The target is a PorT family protein from Dysgonomonas.

Target sequence, numbered from 1 along the chain: MMKYRLWLCTIMYLCCTMVFFAQEKEPHWALQLKAGAGLSNVYVGSDENTTSDMKVGYQFGIYAEYVLPSDLFFQTGLIFESKGAKYKAENRNAEIIDYYMMDMSNGWIVGNQSVSVNAIYLQVPVYAGYKFDLNDNLSINIAAGPYLAYGVGGKATMDEVDAKENVVKTKKDVFGKDDWKRLDAGLTALLGAEYKKVSVNLGYDFGMVNIDRVYEVYNRNLFLNIGYRIF

Starting nanobody, also numbered straight along the chain rather than by an antibody scheme: QVQLVETGGGSVQAGDSLTLSCAASERSLGYFSVGWYRQVPGKEREPVAALNRDDGSTNYADSVEGRFTISRDNAKNTMYLRMSSLKPEDTAVYYCAALVNRPTLPPKVYWGQGTQVTVSS

A model of the two together, with the target as the first chain:
Amino acid sequence: MMKYRLWLCTIMYLCCTMVFFAQEKEPHWALQLKAGAGLSNVYVGSDENTTSDMKVGYQFGIYAEYVLPSDLFFQTGLIFESKGAKYKAENRNAEIIDYYMMDMSNGWIVGNQSVSVNAIYLQVPVYAGYKFDLNDNLSINIAAGPYLAYGVGGKATMDEVDAKENVVKTKKDVFGKDDWKRLDAGLTALLGAEYKKVSVNLGYDFGMVNIDRVYEVYNRNLFLNIGYRIF
Amino acid sequence: QVQLVETGGGSVQAGDSLTLSCAASERSLGYFSVGWYRQVPGKEREPVAALNRDDGSTNYADSVEGRFTISRDNAKNTMYLRMSSLKPEDTAVYYCAALVNRPTLPPKVYWGQGTQVTVSS
Repeated sequence: MMKYRLWLCTIMYLCCTMVFFAQEKEPHWALQLKAGAGLSNVYVGSDENTTSDMKVGYQFGIYAEYVLPSDLFFQTGLIFESKGAKYKAENRNAEIIDYYMMDMSNGWIVGNQSVSVNAIYLQVPVYAGYKFDLNDNLSINIAAGPYLAYGVGGKATMDEVDAKENVVKTKKDVFGKDDWKRLDAGLTALLGAEYKKVSVNLGYDFGMVNIDRVYEVYNRNLFLNIGYRIF
Repeated sequence: QVQLVETGGGSVQAGDSLTLSCAASERSLGYFSVGWYRQVPGKEREPVAALNRDDGSTNYADSVEGRFTISRDNAKNTMYLRMSSLKPEDTAVYYCAALVNRPTLPPKVYWGQGTQVTVSS
């Protein structure tokens, strides 16, 4: 009889201490809205002598975050994000310009051409990271993880010069039948700071999937966003 | 990269017909705008015919309009130039070309080696 009372007290004491420790470090969810801007470019494979310039892009999205007692956290969300690049014809060989002109339908386009590619993605990240509390209101964090994205729209804008030297602005779909593939995937790294409910995040998307049908082309996107934690 | 090889050149009489072929390897021609050019010794290379990737439209130099026809067979990865009613003025080295004409990358041109066409009176 006394044996069972000692075992019951011991079990109850262990259960109470386990519950007490669990209550001090409980996991929780957070929901954030984020909006920002970026500098996007593409990497073209080494067997093509091609240069491109950064394009300004925008992003906004909803993020769900799960924070563990250990300050490890996971983050996922749904992001609308513009990516792409710019191209200029200014440093091309005369031969390339001449043949580009001759290939353009309805009039043999002539002269310098600039192209701005704006690709719109719906992106789903899965990040893991660590939070470092500096004080009661301020933390910094580092995170990384894969992303998956699907091209949902966007236009390439071209400044073309026709045979009469008129500048003509032309728009074509980025994800047209024989142009960029819609699927993109890669890795993201982030560095962030949060003050109360407001966050600032610097991140880099490193695309690992070839998005082109002829060349090897990969997305590269540097971004800065501001977030607001709803709860 | 795409590699282009012309065949079908040769010598013919004025008024005859001749068909040039350009076979592509490594990549599908369906991703390119394609064309034929010609060069007479001592002159600059000039356009003859073009086939636009996007809408399939064709363009011809004024000197060959109505006589020449450009076409493409994607199953054989080959483009063609059918030349009819040939004239001595059509004597030249004929080159096929494939152009990346896409809004998402800078344009690049790939050339064949050329094939001689000679038209005798």

Every structure and every outcome below is a structure prediction model's opinion of the interface; nothing here has been measured in a lab.

What happens when Ala50, a small residue in the nanobody's second binding loop (CDR2), is given a bulkier side chain, Ala50→Leu? The model sees essentially no change, so the parent sequence stays as it is. Leucine is larger and greasier than alanine, which could matter if it met a greasy patch of the target. But neither the parent nor the mutant is placed on the target with any confidence, so there are no dependable contacts to compare, and the result can't be explained from the structure.

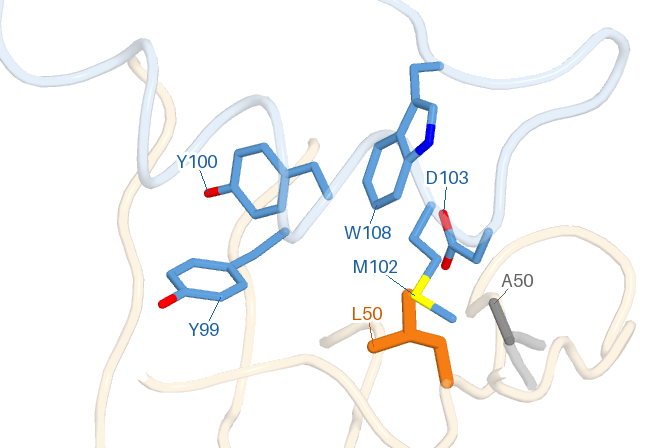
Ala50→Leu in close-up, with the old side chain in gray, the new one in orange and target residues including Tyr100, Met102 and Trp108 in blue. The close-ups each come from a single predicted structure, whose polar contacts are dashed; the description keeps to bonds found in a majority of the models.

What does an aromatic ring do at position 105, in the long third loop (CDR3), when the mutation is Leu105→Phe? It brings a predicted gain, and the mutant becomes the new parent sequence. The starting nanobody had no reliable placement, so what Leu105 was doing is unknown. Phe105, by contrast, is modelled against the target's Val44, Thr50 and Tyr215. A plausible reason is that the broad, greasy ring suits a surface offering a valine and another aromatic residue.

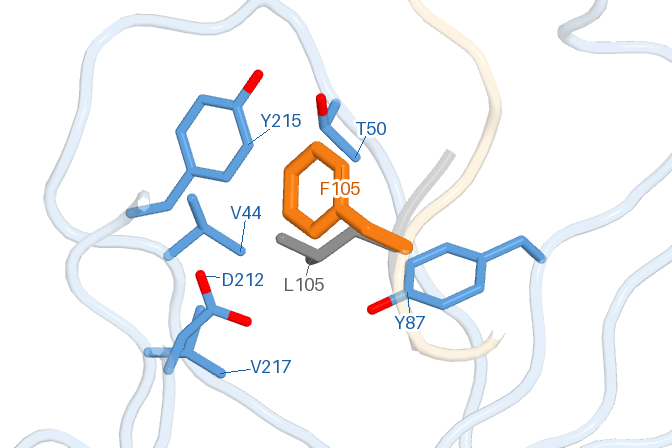
Leu105→Phe in close-up, near the target's Val44, Thr50, Tyr215 and Val217.

Could a negative charge serve in the first loop (CDR1), where Tyr31 lies against the target's Val214? The mutation is Tyr31→Glu, and it comes out as a predicted loss, so the parent sequence keeps its tyrosine. In the parent, the large aromatic side chain rests on Val214. In the mutant, the model no longer settles on a dependable arrangement, and no contact can be assigned to Glu31. The likely problem is that glutamate is charged and lacks a ring, making it a poor partner for a greasy valine.

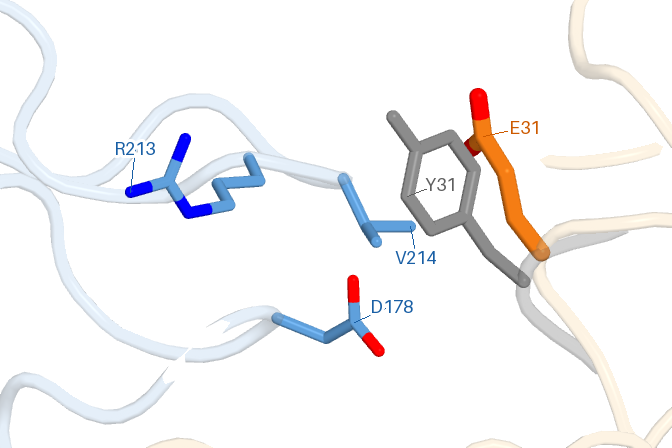
Tyr31→Glu in close-up, with the target's Asp178, Arg213 and Val214.

What if two CDR3 positions change together, Thr104→Tyr and Pro107→Asp? This double mutant is a predicted loss and is not carried forward. In the parent sequence, Thr104 touches the target's Val174 and Trp180, while Pro107 sits against Asn112. With both mutations in place, the model loses its confident placement, and neither set of contacts can be traced. The pair adds a bulky ring at one position and a charge at the other. Either could be to blame, and since they were only tried together here, the result can't be pinned on one of them.

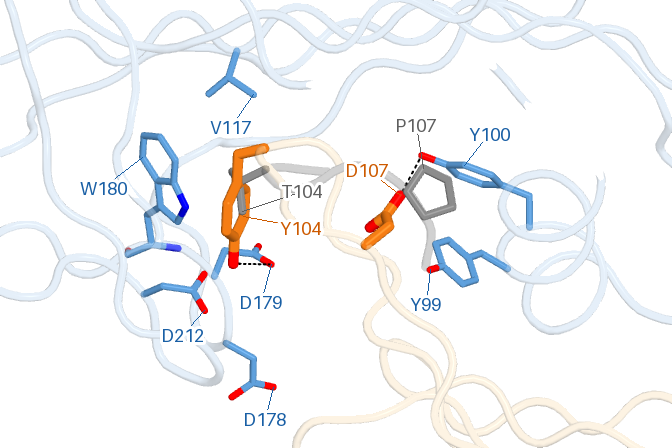
Thr104→Tyr and Pro107→Asp in close-up, with target residues including Tyr100, Val117, Asp178 and Trp180.

And if position 104 changes alone, to a purely greasy side chain, Thr104→Leu? That is a predicted gain, and the mutant becomes the parent sequence. The threonine had met only Val174 and Trp180. The nanobody now sits somewhat differently, and Leu104 nestles among the target's Val42, Ala85, Val115, Val117 and Trp180, while its backbone hydrogen-bonds to Thr50. Elsewhere, Ser33 and Asn52 pick up Trp108 and Ala50 picks up Met104, though Pro103 gives up Lys172 and Asp179. The simplest reading is that leucine, having no polar group, suits this mostly greasy pocket better than threonine.

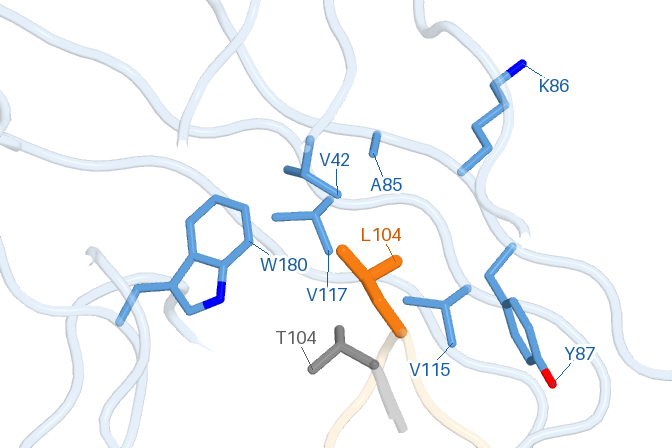
Thr104→Leu in close-up, with the old binder laid onto the new pose, beside the target's Val42, Ala85, Val115, Val117 and Trp180.

How much does the sign of the charge matter at position 102, also in CDR3? The mutation Arg102→Glu tests it, and the result is a large predicted loss, leaving the parent sequence unchanged. Arg102 is busy in the parent: its side chain forms a salt bridge with the target's Asp212 and a hydrogen bond to the backbone of Asp178, and it also rests on Val214 and Tyr215. The glutamate mutant has no trustworthy placement at all. A negative side chain would be expected to repel Asp212 rather than pair with it, which probably accounts for much of the damage.

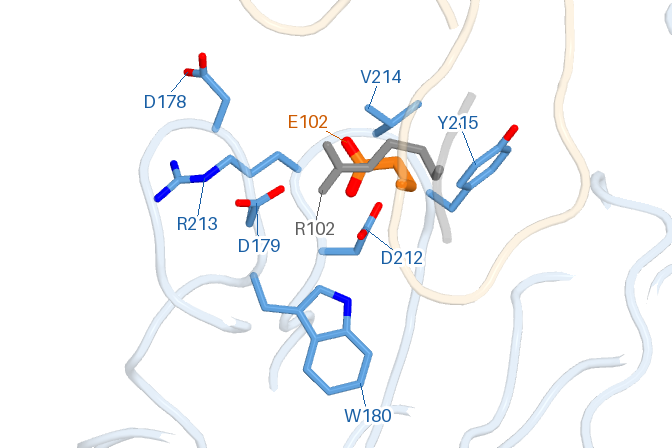
Arg102→Glu in close-up, with the target's Asp178, Asp212, Val214 and Tyr215.

Does position 105 still need its ring now that Leu104 is in place next door? The mutation Phe105→Leu restores the original residue in the newer background. It is a large predicted loss, so phenylalanine stays. In the parent sequence, Phe105 reaches the target's Val44, Thr50, Tyr215 and Val217; with leucine, the model cannot place the nanobody confidently. Both residues are greasy, so greasiness alone doesn't seem to be enough. The phenylalanine's larger, aromatic surface is the likelier difference.

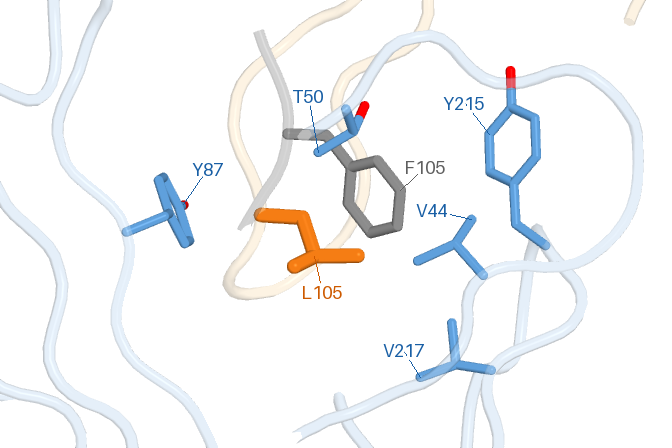
Phe105→Leu in close-up, with the target's Val44, Thr50, Tyr215 and Val217.

What is Arg27 in CDR1 worth, if it is cut down to a small polar residue by Arg27→Ser? The mutant shows a predicted gain and becomes the parent sequence. On paper this is surprising, because Arg27 had lain against the target's Val214 and hydrogen-bonded to its backbone, while Ser27 makes no lasting contact. Other residues make up some ground: Phe32 now meets Val214, Leu99 meets Tyr99 and Pro106 meets Tyr87, although Val100 leaves Val214. Removing the long side chain may make room for Phe32, but the contacts only partly explain the result.

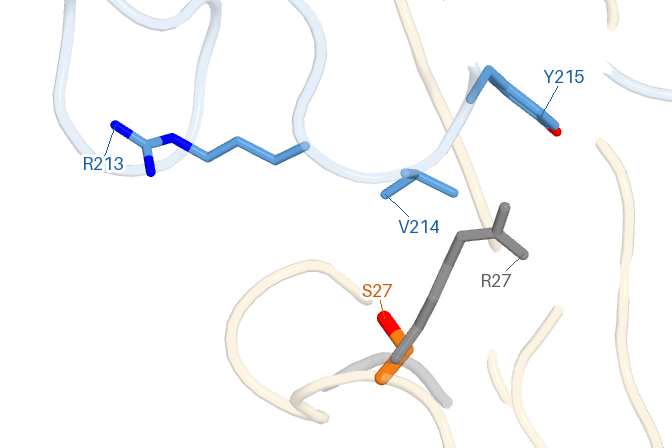
Arg27→Ser in close-up, with the target's Arg213, Val214 and Tyr215.

What if position 105 has no side chain to speak of, as in Phe105→Gly? The model returns a large predicted loss, and the parent sequence stands. Phe105 had been lying against the target's Val44, Glu48, Thr50, Tyr215 and Val217. Glycine keeps only a faint brush with Tyr87 and Tyr215, and the whole nanobody settles differently. In the new arrangement, Gln1 gains a backbone hydrogen bond with Val214, but Arg102 ends up near the target's Arg213, a like charge. The most direct explanation is the missing bulk: glycine has nothing with which to fill the space the ring occupied.

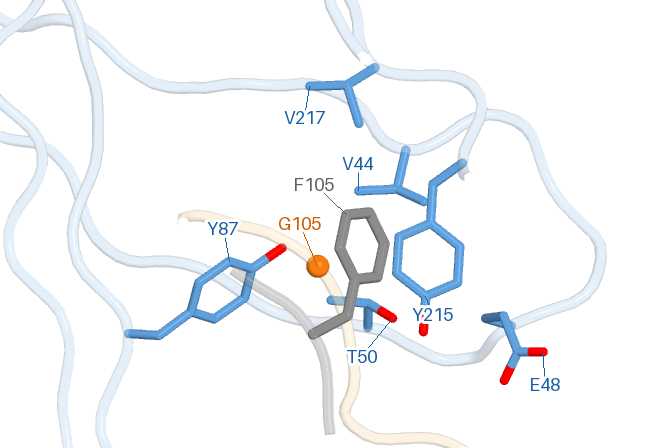
Phe105→Gly in close-up, with the target's Val44, Glu48, Thr50, Tyr215 and Val217.

Can a long, positively charged side chain work at position 99, at the start of CDR3? The mutation is Leu99→Arg. It produces a large predicted loss and is dropped. Leu99 touches the target's Tyr99, Met102 and Val110 in the parent sequence. Arg99 still finds Met101 and Met102, but it loses Tyr99 and Val110, and the nanobody moves. Phe32 lets go of Val214, and Arg102 again comes close to Arg213, while Ser33 and Ala50 gain Met102. A charged group is probably a poor fit among such largely greasy neighbors.

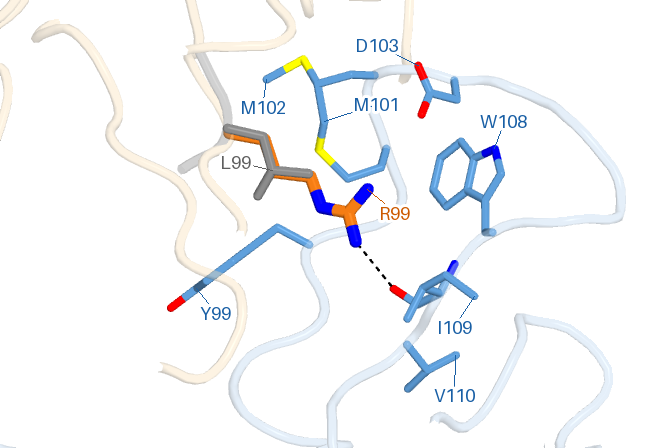
Leu99→Arg in close-up, with the target's Tyr99, Met101, Met102 and Val110.

If Arg102 is replaced by something small and uncharged, Arg102→Thr, is touching the same residues enough? The model says no, with another large predicted loss, and the arginine remains in the parent sequence. Thr102 still lies against the target's Asp212, Val214 and Tyr215. What disappears is the salt bridge with Asp212 and the hydrogen bond to the backbone of Asp178. The nanobody's position also changes: Tyr31 and Phe32 both leave Val214, though Val100 reaches it and Pro103 gains Asp179 and Trp180. The likely lesson is that the positive charge matters here, not just the contact.

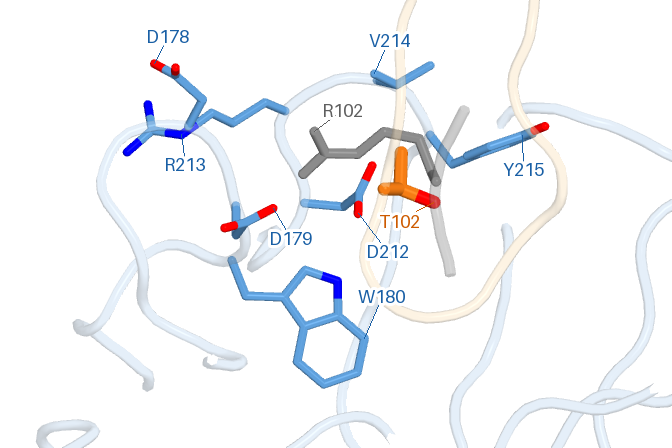
Arg102→Thr in close-up, with the target's Asp178, Asp212, Val214 and Tyr215.

What about a much larger greasy residue at 99, paired with a small change nearby: Leu99→Trp and Asn101→Ser? Together they give a large predicted loss, and neither is kept. In the parent sequence, Leu99 contacts the target's Tyr99, Met102 and Val110, while Asn101 only grazes Val110. The double mutant has no placement the model trusts, so its new contacts can't be read. Tryptophan may simply be too big for the space leucine fills, but with two mutations made at once, that remains a guess.

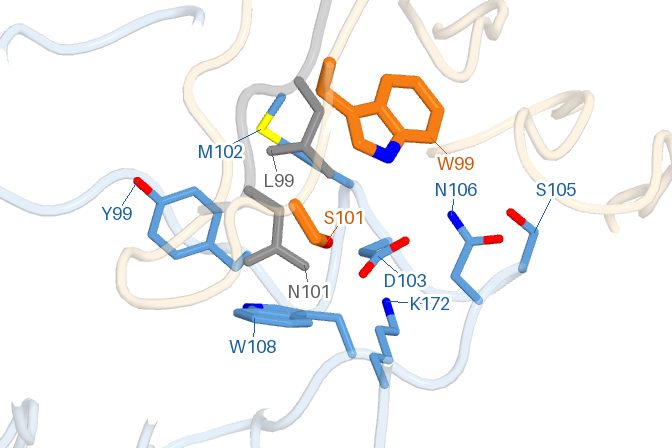
Leu99→Trp and Asn101→Ser in close-up, with target residues including Tyr99, Met102 and Trp108.

Would a ring do better than leucine in the greasy pocket around position 104? The mutation Leu104→Phe ends in a predicted tie, so the parent sequence is retained. Leu104 already touches the target's Val42, Ala85, Lys86, Val117 and Trp180, with its backbone hydrogen-bonded to Thr50. Phe104 keeps all those side-chain neighbors and adds Ser52, Tyr87 and Val115, but the backbone hydrogen bond goes. So do three contacts elsewhere: Tyr37 with Met102, Leu99 with Tyr99, and Pro106 with Tyr87. The extra reach of the ring and these losses may roughly cancel out.

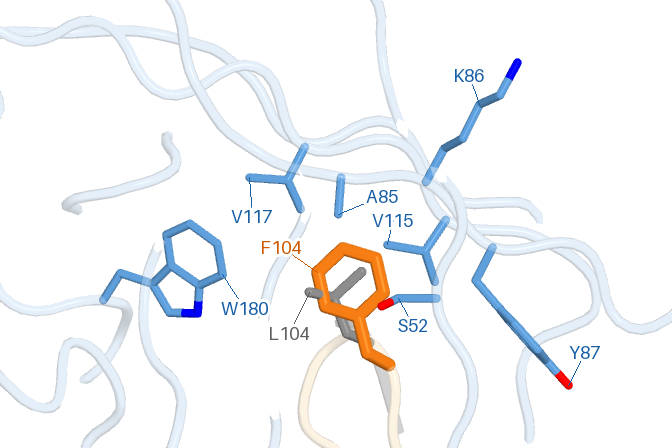
Leu104→Phe in close-up, with the target's Ala85, Lys86, Tyr87, Val117 and Trp180.

What does Pro103, in the middle of CDR3, contribute if it is trimmed by Pro103→Ala? The mutant suffers a large predicted loss, and the proline stays for now. Yet Pro103 has only light contact with the target's Tyr87, Val115 and Val117, and Ala103 keeps a light touch on Val115. Val100 even gains Val214. Alanine is smaller, but so little contact is lost that the contacts don't account for a drop of this size.

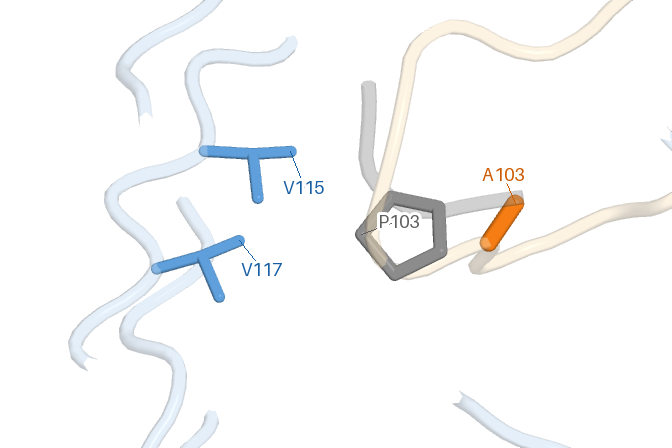
Pro103→Ala in close-up, with the target's Val115 and Val117.

What if position 103 instead receives a long, flexible, greasy side chain while CDR1 gains a charge: Gly30→Arg with Pro103→Met? The pair yields a predicted gain and becomes the parent sequence. Gly30 had only skimmed the target's Asp178; Arg30 forms a salt bridge with it, despite sitting near the like-charged Lys177. Met103 swaps Pro103's light touches for fuller contact with Val117, Lys172, Val174 and Trp180. Val100 also gains Val214, and Leu104 gains Tyr87. Opposite charges at one site and added greasy surface at the other both make sense, but the two were not tested apart, so the credit can't be divided.

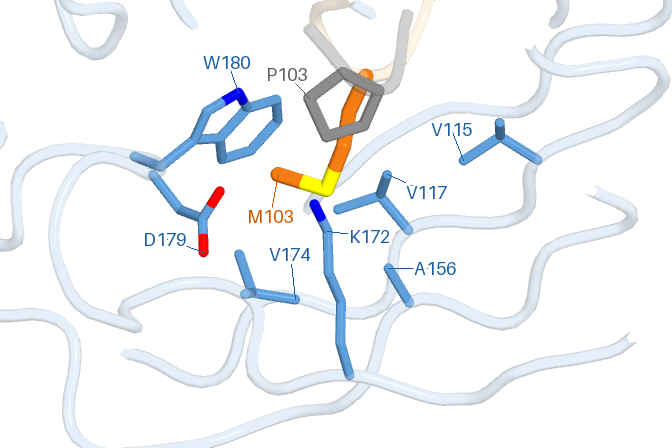
Pro103→Met, from the mutant that also carries Gly30→Arg, in close-up with the target's Val117, Lys172, Val174 and Trp180.

Is any positive charge good enough at 102, or does it have to be arginine? Arg102→Lys keeps the charge and changes the shape. It is a predicted loss, and the parent sequence holds. Lys102 preserves the salt bridge with the target's Asp212, the hydrogen bond to the backbone of Asp178 and the contact with Tyr215. Only the contact with Val214 is missing. Arginine's larger end group may cover this spot better, though that one lost contact is a thin explanation.

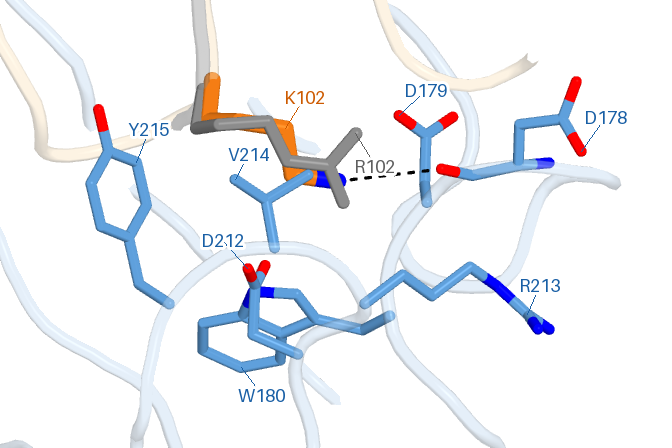
Arg102→Lys in close-up, with the target's Asp178, Asp212, Val214 and Tyr215.

The overall best is therefore the mutant with Arg30 and Met103, which also carries Ser27, Leu104 and Phe105 from earlier rounds. It is predicted to be far better than the starting nanobody, and the model is moderately confident in its interface.

Final nanobody sequence: QVQLVETGGGSVQAGDSLTLSCAASESSLRYFSVGWYRQVPGKEREPVAALNRDDGSTNYADSVEGRFTISRDNAKNTMYLRMSSLKPEDTAVYYCAALVNRMLFPPKVYWGQGTQVTVSS

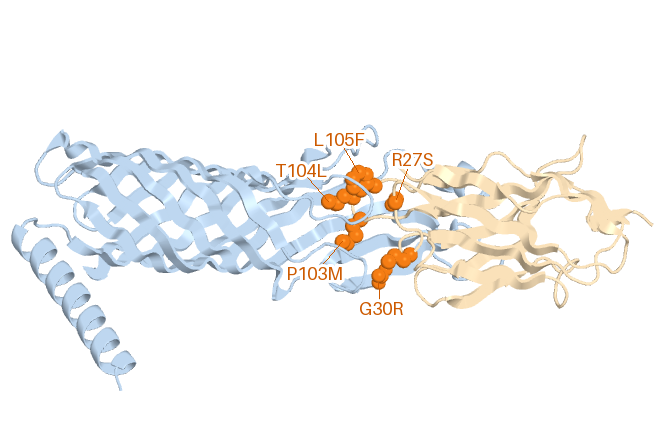
The whole final complex, with the target in pale blue, the nanobody in pale orange and the side chains that differ from the start as orange spheres.

What, then, does this target want from a binder? The predictions favor a CDR3 that brings greasy bulk and one well-placed positive charge. Position 105 calls for phenylalanine, set against the target's Val44, Thr50, Tyr215 and Val217; both leucine and glycine fare worse. Position 104 wants a greasy side chain for the pocket around Val42, Ala85, Val117 and Trp180. Leucine and phenylalanine come out level there, and leucine beats threonine.

Position 102 favors arginine, which pairs with Asp212 and also reaches Asp178. Lysine is a poorer substitute, and losing or reversing the charge costs far more. At 99, leucine suits the greasy surroundings and arginine does not; tryptophan also failed, but only alongside a second mutation. In CDR1, Tyr31 is preferred over glutamate near Val214, and serine is preferred over arginine at 27.

Some advice has to stay tentative. Arg30 and Met103 look useful as a pair, facing Asp178 and the Val117–Trp180 region respectively, but their separate worth is unknown. Alanine at 103 is disfavored for reasons the contacts don't show. Position 50 showed no preference between alanine and leucine, though it was tested before the model had a reliable placement. Above all, the predictions advise against putting a negative charge opposite Asp212, placing a charge among the greasy residues around position 99, or shrinking the side chain at 105.